Client: The target is a head-tail connector protein from Limosilactobacillus.

Target sequence: MKEGLEMATIDEDLASFKAALVLDYITDDDSQLIKGYITTAQSYVQNAVDPAADLTKYPQYRFAYLMLAESWYLNRDVDMEKTPYQVLSCIQQLRGFIGVKP

Starting minibinder: SKEELFEAIDDLEAATDRVERDGSEENKHELADALITLAAALAERFPDDEEIEITFLRLIFKHQRGEVDARYLDDLREAAADAREAVAADN

The two are predicted to dock like this:
Amino acid sequence: MKEGLEMATIDEDLASFKAALVLDYITDDDSQLIKGYITTAQSYVQNAVDPAADLTKYPQYRFAYLMLAESWYLNRDVDMEKTPYQVLSCIQQLRGFIGVKP
Amino acid sequence: SKEELFEAIDDLEAATDRVERDGSEENKHELADALITLAAALAERFPDDEEIEITFLRLIFKHQRGEVDARYLDDLREAAADAREAVAADN
């Protein structure tokens, strides 16, 4: 029986992140850094959409926070002032699903 | 529904063709929108399919990095064809 979507664990998110980037090698220190970016990105996307809404049933939530974490990880020594368009696309779709006014 | 999935696949293929003809930022943004829409719909329909998940997440990551070249567009077409087969076979 197919169950509803459940929020991925941090270890599942890390595994998907590594697989999507095709990382051949990663240290324990890098793994912890990436987990930190994922956790922070989850909070960022939640607040950008609606701090009170349940976003876990929408795949766009996970796509958004994984993409944002990737952007922060890859550009961690650069001044980043803009959210990537791809993350904004997910945020806009999520806002549409829950009826948030701009 | 299957119709919405086929429509999303068609939309991705059309957006891919537009970027191939004109690699403007507007067309690349429309491609990202189409890609995310299809990836999300596939994740809902096939939630346990890790191959679909990683394939589309990788394609989304590449778009974010700006790696939108001819090979990437071919990879999108292959992913769309694979998605079409999966949706057609699903009952």

Consultant: All structures and binding effects discussed here are computed, not measured.

Client: What's the likely effect of R45F/F61L? Binder Arg45 has no stable contact, while Phe61 rests against the target's Phe17, Ala20, Leu21, Leu66, Met67 and Glu70.

Consultant: Likely a loss in binding, so the starting design remains the template. Phe45 also makes no stable contact, and Leu61 keeps only target Ala20, Met67 and Glu70. Leucine probably underfills this largely hydrophobic pocket.

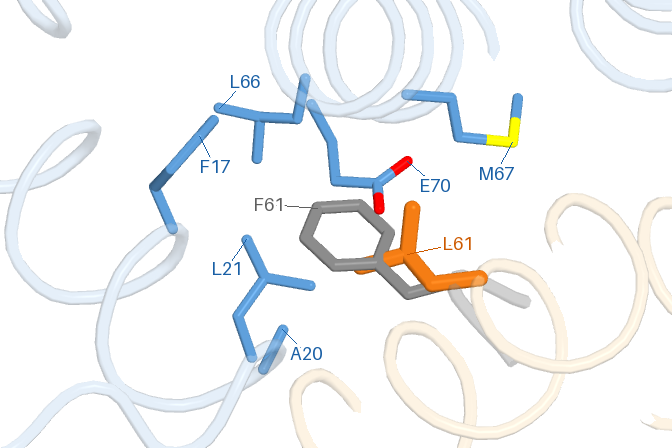
F61L beside target Phe17, Leu21 and Leu66, with the old side chain gray, the new one orange and target residues blue. These views use one predicted model apiece and draw its polar contacts as dashes; the text counts only contacts that most of the models share.

Client: Predict the direction in which H29M/D33I/F61I shifts affinity. Besides the pocket residue Phe61, it replaces His29, which lies against target Tyr85, and Asp33, which hydrogen-bonds to target Tyr85 and Ser89.

Consultant: Downward; affinity likely drops sharply. Met29 still meets Tyr85, but Ile33 cannot form those hydrogen bonds, and Ile61 reaches only target Leu21 and Glu70. An underfilled pocket is again a plausible cause.

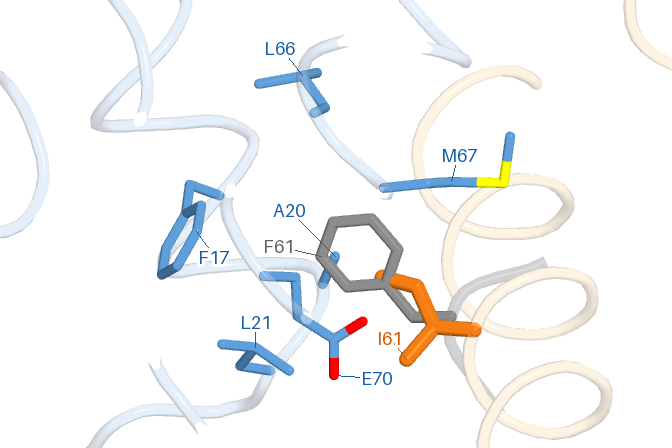
F61I with target Phe17, Leu21, Met67 and Glu70.

Client: How would you describe the impact of E44S/P47R/L57E? Binder Glu44 touches target Pro59, Pro47 grazes target Leu5, and Leu57 nestles against target Ser16, Ala20 and Leu66.

Consultant: Strongly negative, most likely. Ser44 makes only faint contact, and Arg47 meets target Gly4 and Leu5. Glu57 forms a salt bridge with target Arg62 but gives up leucine's packing, which the ion pair probably cannot repay.

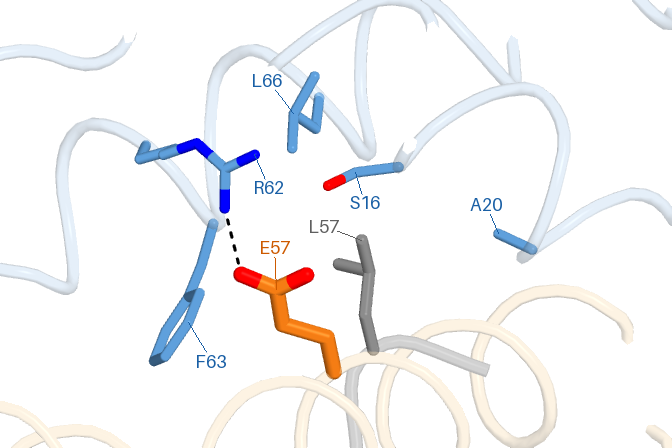
L57E with target Ser16, Ala20, Arg62 and Leu66.

Client: What's the likely effect of R45F/R58G? Binder Arg45 is off the interface; Arg58 hydrogen-bonds to the backbone of target Ala19 and lies over Ala20 and Val22.

Consultant: Likely a loss in binding. Phe45 stays clear of the target, and Gly58 only brushes Ala20. Removing the side chain costs a hydrogen bond and packing, and glycine may also loosen the helix.

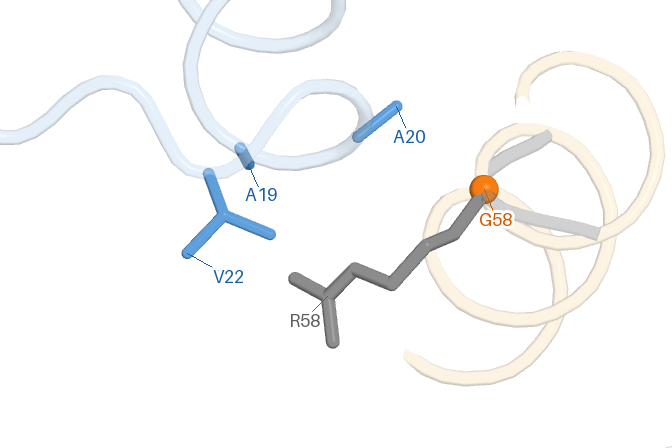
R58G with target Ala19, Ala20 and Val22.

Client: Which way does A39R/I60V/Q64Y shift affinity? Binder Ala39 touches target Phe63, and Ile60 touches Phe63 and Met67. Gln64 hydrogen-bonds to the target's Met67 backbone and Glu70, and packs against Met67, Pro84 and Gln86.

Consultant: Downward; affinity likely falls a long way. Arg39 and Val60 keep their positions' partners, but Tyr64 shifts to target Ser71, Pro84 and Asn75. Losing glutamine's hydrogen bonds may matter, as may placing a bulky charge against Phe63.

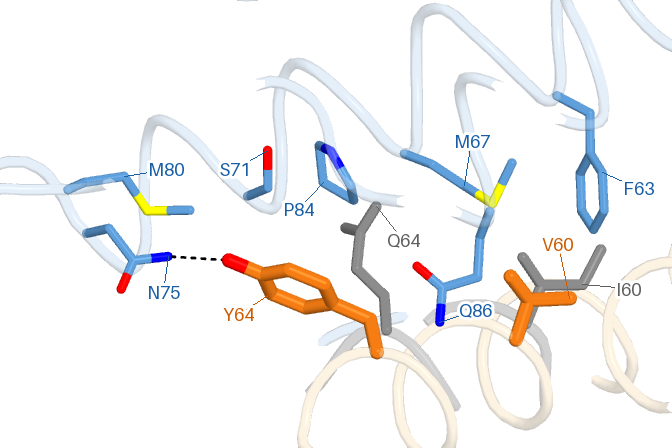
Q64Y and I60V with target Phe63, Met67, Ser71, Asn75 and Pro84.

Client: How would you describe the impact of A39D/A40I/F61Y? Binder Ala39 faces target Phe63, Ala40 sits against target Pro59 and Gln60, and Phe61 fills the pocket.

Consultant: Very negative, most likely. No reliable binding arrangement emerges, so contacts cannot explain it. A charge beside Phe63, crowding at position 40 and a hydroxyl in the pocket are all possible causes.

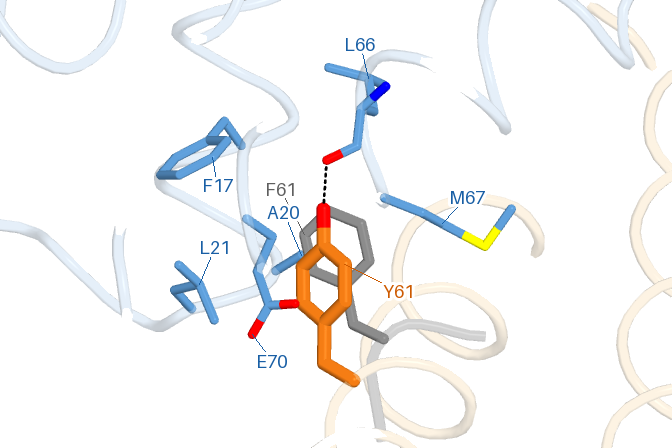
F61Y with target Phe17, Leu21, Leu66 and Met67.

Client: What's the likely effect of I36T/E53M/R65D? Binder Ile36 packs against target Gln86 and Cys90. Glu53 hydrogen-bonds to target Ser16 and pairs with Arg62, while Arg65 pairs with target Glu70 and touches Leu74.

Consultant: A loss in binding is predicted. Thr36 and Met53 hardly reach the target, and Asp65 puts a negative charge near Glu70. Lost packing, lost salt bridges and repulsion could each contribute.

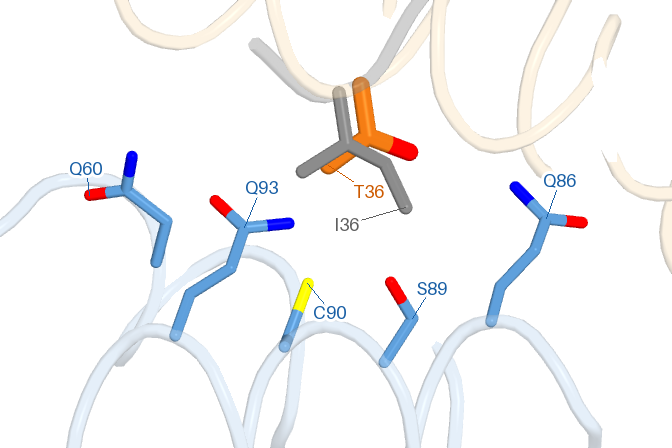
I36T with target Gln86 and Cys90.

Client: Predict how T37V/E53A shifts affinity. Binder Thr37 hydrogen-bonds to target Gln93, and Glu53 engages target Ser16 and Arg62.

Consultant: Downward; affinity likely drops. Val37 only skims Gln93, Ala53 has no lasting contact, and binder Ala32 and Asp33 lose target Tyr85. Both mutants that replace Glu53 are predicted to fare worse, suggesting that its carboxylate helps, though neither changes it alone.

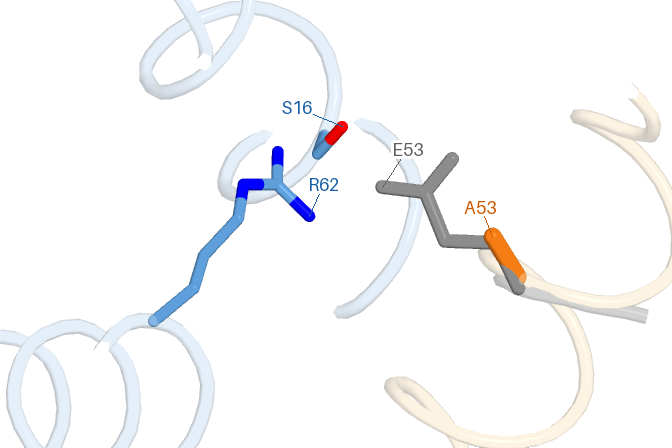
E53A with target Ser16 and Arg62.

Client: How would you describe the impact of I36F/F61H? Binder Ile36 lies against target Gln86 and Cys90, and Phe61 occupies the pocket by target Phe17 and Leu21.

Consultant: Severely negative, most likely. The complex has no dependable predicted arrangement, leaving no contacts to interpret. Histidine may be too polar for the pocket, or phenylalanine too large at position 36.

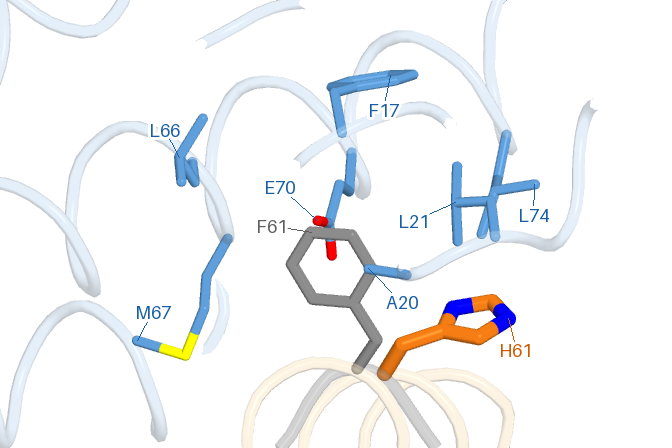
F61H with target Phe17, Leu21, Leu66 and Glu70.

Client: What's the likely effect of H29A/L57M/R65A? Binder His29 touches target Tyr85, Leu57 touches target Ser16, Ala20 and Leu66, and Arg65 meets target Glu70 and Leu74.

Consultant: Likely a large loss in binding. Ala29 retains Tyr85 and Met57 packs against target Ala20, Phe63 and Leu66, but Ala65 loses its hold on the target. The missing salt bridge may contribute, and methionine may fit less snugly than leucine.

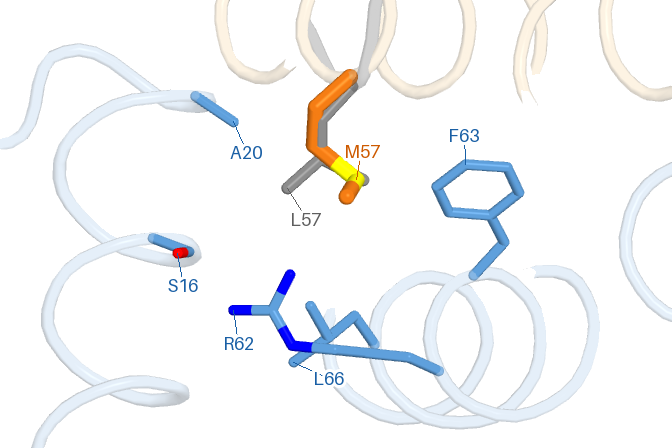
L57M with target Ala20, Phe63 and Leu66.

Client: Which way does H29M/D33I shift affinity? Binder His29 contacts target Tyr85, and Asp33 hydrogen-bonds to target Tyr85 and Ser89.

Consultant: Neither direction; affinity is likely about unchanged, and the template stays. Met29 keeps Tyr85, while Ile33 just grazes Ser89, so those hydrogen bonds seem dispensable. This also points to F61I as the source of the large predicted loss in H29M/D33I/F61I.

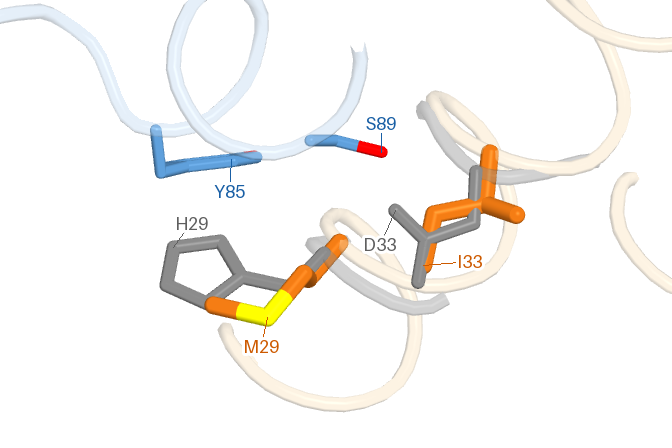
D33I and H29M with target Tyr85 and Ser89.

Client: How would you describe the impact of A39K/I54L/Q64H? Binder Ala39 touches target Phe63, Ile54 touches target Ser16 and Ala19, and Gln64 hydrogen-bonds to the target's Met67 backbone and Glu70.

Consultant: Strongly negative, most likely. Lys39 still meets Phe63, and Leu54 moves to target Ala19 and Ala20. His64 keeps the Glu70 bond but loses target Met67 and Gln86. As in A39R/I60V/Q64Y, a long charged residue at 39 accompanies the loss of Gln64, and either could be responsible.

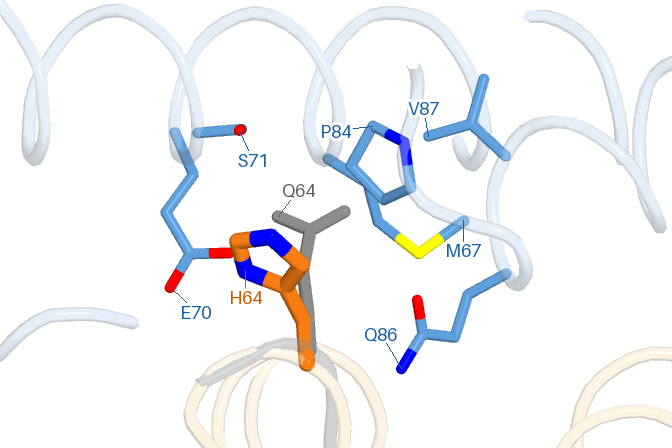
Q64H with target Met67, Glu70, Ser71 and Pro84.

Client: What's the likely effect of H29N/E30D/A32F? Binder His29 and Ala32 both touch target Tyr85, and Glu30 has no stable contact.

Consultant: Likely a gain in binding, and this mutant becomes the template. Asn29 keeps Tyr85, Asp30 stays off the interface, and Phe32 spreads across target Met67, Tyr85, Gln86 and Ser89. Binder Ile36 and Leu57 also pick up target Phe63. The ring plausibly covers surface that alanine leaves bare, although the mutations are not separated.

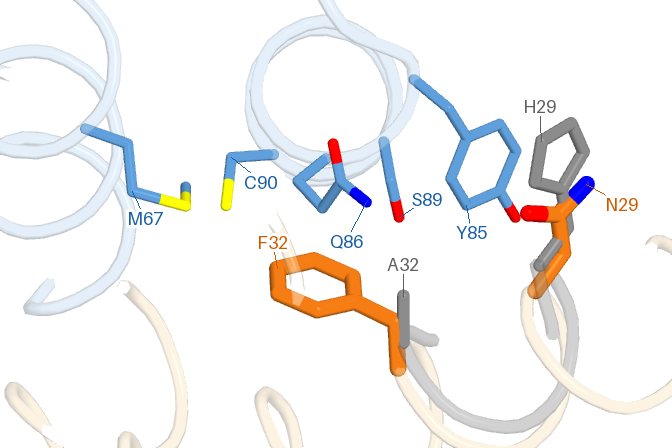
A32F and H29N with target Met67, Tyr85, Gln86 and Ser89.

Client: Predict how F32R/A40M/Q64M shifts affinity from this template. Binder Phe32 covers that patch around target Gln86, Ala40 meets target Pro59 and Gln60, and Gln64 bonds to target Met67 and Glu70.

Consultant: Downward; affinity likely drops steeply. No trustworthy placement is predicted, so any reason is conjecture. Arginine replaces the aromatic ring, Met40 may crowd Pro59, and Met64 cannot reproduce glutamine's hydrogen bonds.

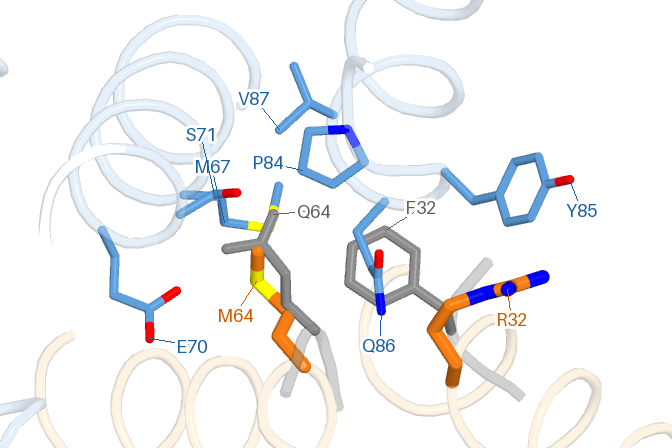
Q64M and F32R with target Met67, Glu70, Tyr85 and Gln86.

Client: How would you describe the impact of L57Q/R58N? Binder Leu57 now packs against target Ser16, Ala20, Phe63 and Leu66; Arg58 touches target Ala20 and bonds to the Ala19 backbone.

Consultant: Very negative, most likely. Gln57 makes only glancing contacts, and Asn58 holds none consistently. Binder Glu53 loses its bond to Ser16, and Ile54 loses Ser16 and Ala19. A polar amide seems ill suited to leucine's mostly nonpolar niche.

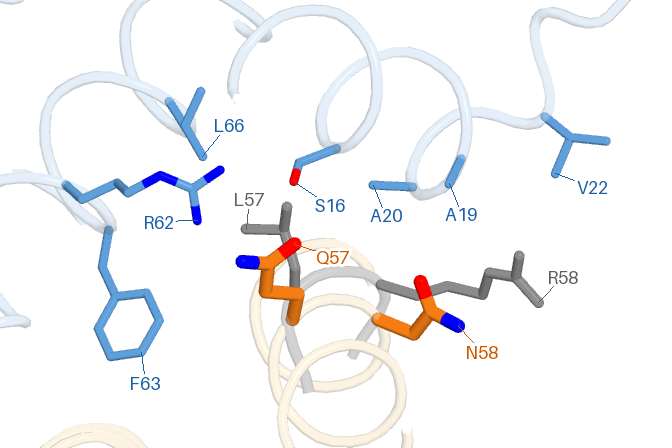
L57Q and R58N with target Ser16, Ala19, Ala20 and Leu66.

Client: What's the likely effect of A43V/L57Y? Binder Ala43 touches target Pro59, and Leu57 sits among target Ser16, Ala20, Phe63 and Leu66.

Consultant: Likely a large loss in binding. Val43 keeps Pro59. Tyr57 hydrogen-bonds to target Arg62 and retains Phe63 and Leu66, but it leaves Ser16 and Ala20, and binder Ile54 again loses contact. The ring may be too bulky for this niche.

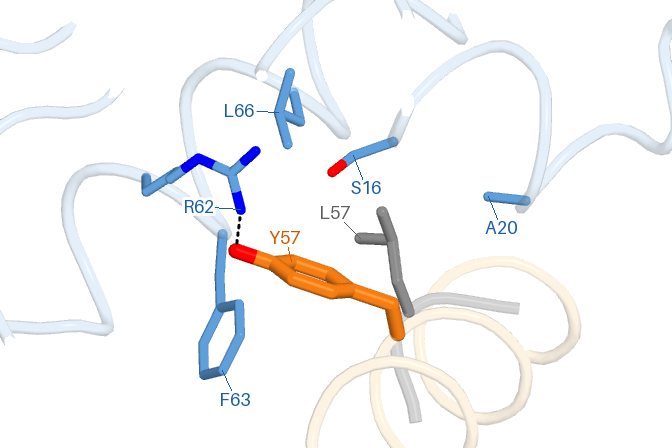
L57Y with target Ala20, Arg62, Phe63 and Leu66.

Client: Which way does L57R/R58L shift affinity? Binder Leu57 occupies that same niche, and Arg58 contacts target Ala19 and Ala20.

Consultant: Downward; affinity likely falls markedly. Arg57 hydrogen-bonds to target Ser16 but sits near the like-charged Arg62, while Leu58 keeps Ala20 without the backbone bond. Taken together, the position 57 mutants suggest a need for leucine's shape as well as its hydrophobicity.

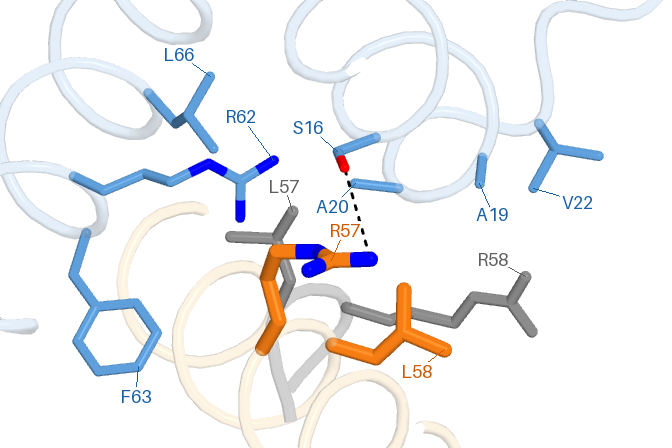
L57R and R58L with target Ser16, Ala19, Ala20 and Arg62.

Client: How would you describe the impact of N29Y/I60L? Binder Asn29 touches target Tyr85, and Ile60 lies against target Phe63 and Met67.

Consultant: Positive, most likely, and this becomes the template. Both new residues keep the same partners. Binder His63 gains packing against target Tyr85 and Gln86, while Phe32 loses Tyr85 and Asp33 its bond to it. Aromatic packing at 29 or a better fit at 60 may help, but the contacts don't settle which.

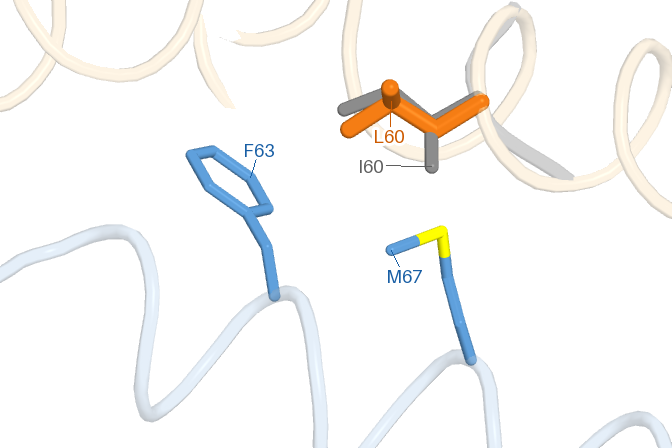
I60L with target Phe63 and Met67.

Client: What's the likely effect of A79E/E85A? Neither Ala79 nor Glu85, both on the binder's fourth helix, contacts the target steadily.

Consultant: Likely no real change, so the template stays. The new residues also lie off the interface, which probably explains it.

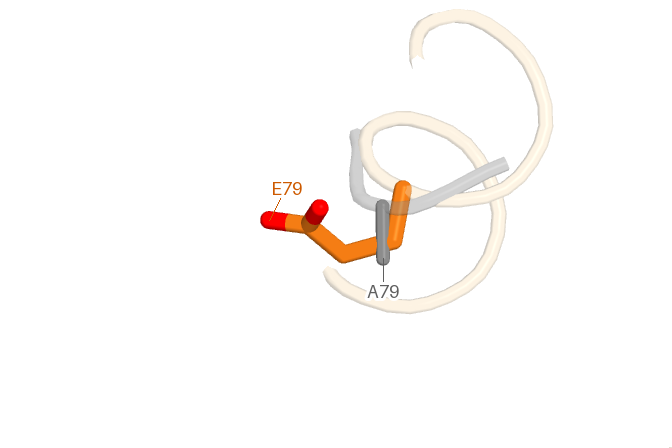
A79E, with no target residue near enough to be drawn.

Client: Which design is best overall?

Consultant: The template carrying H29Y/E30D/A32F/I60L relative to the start. It is predicted to bind far better than the starting design, with a confidently modelled interface.

Final sequence: SKEELFEAIDDLEAATDRVERDGSEENKYDLFDALITLAAALAERFPDDEEIEITFLRLLFKHQRGEVDARYLDDLREAAADAREAVAADN

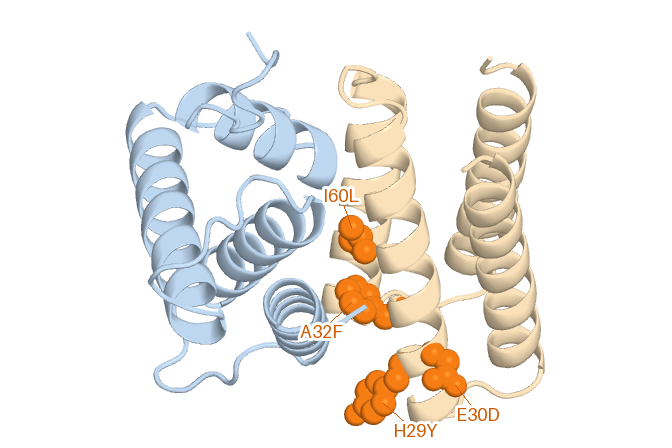
The final complex, with the target pale blue, the binder pale orange and side chains that differ from the start as orange spheres.

Client: What does this target want from a binder?

Consultant: The predictions favor a hydrophobic center on the binder's second and third helices, though most evidence comes from combined mutations. Phe61 fills the pocket by target Phe17, Leu21 and Leu66, Leu57 fits beside target Ala20, and Leu60 and Ile36 meet target Phe63. The best design adds aromatics: Phe32 against target Met67 and Gln86, and Tyr29 against target Tyr85.

Around that center, they favor matched polar partners: binder Glu53 for target Arg62, Arg65 for target Glu70, and Gln64 for the target's Met67 backbone and Glu70. Arg58 also seems worth keeping, as do small residues at 39 and 40, whereas Asp33 appears replaceable.

They disfavor smaller or more polar residues at binder position 61, departures from leucine at 57, charges at 39, and like charges beside target Arg62 or Glu70. None of the mutants that trade the packing of Leu57 for a new hydrogen bond or salt bridge is predicted to come out ahead.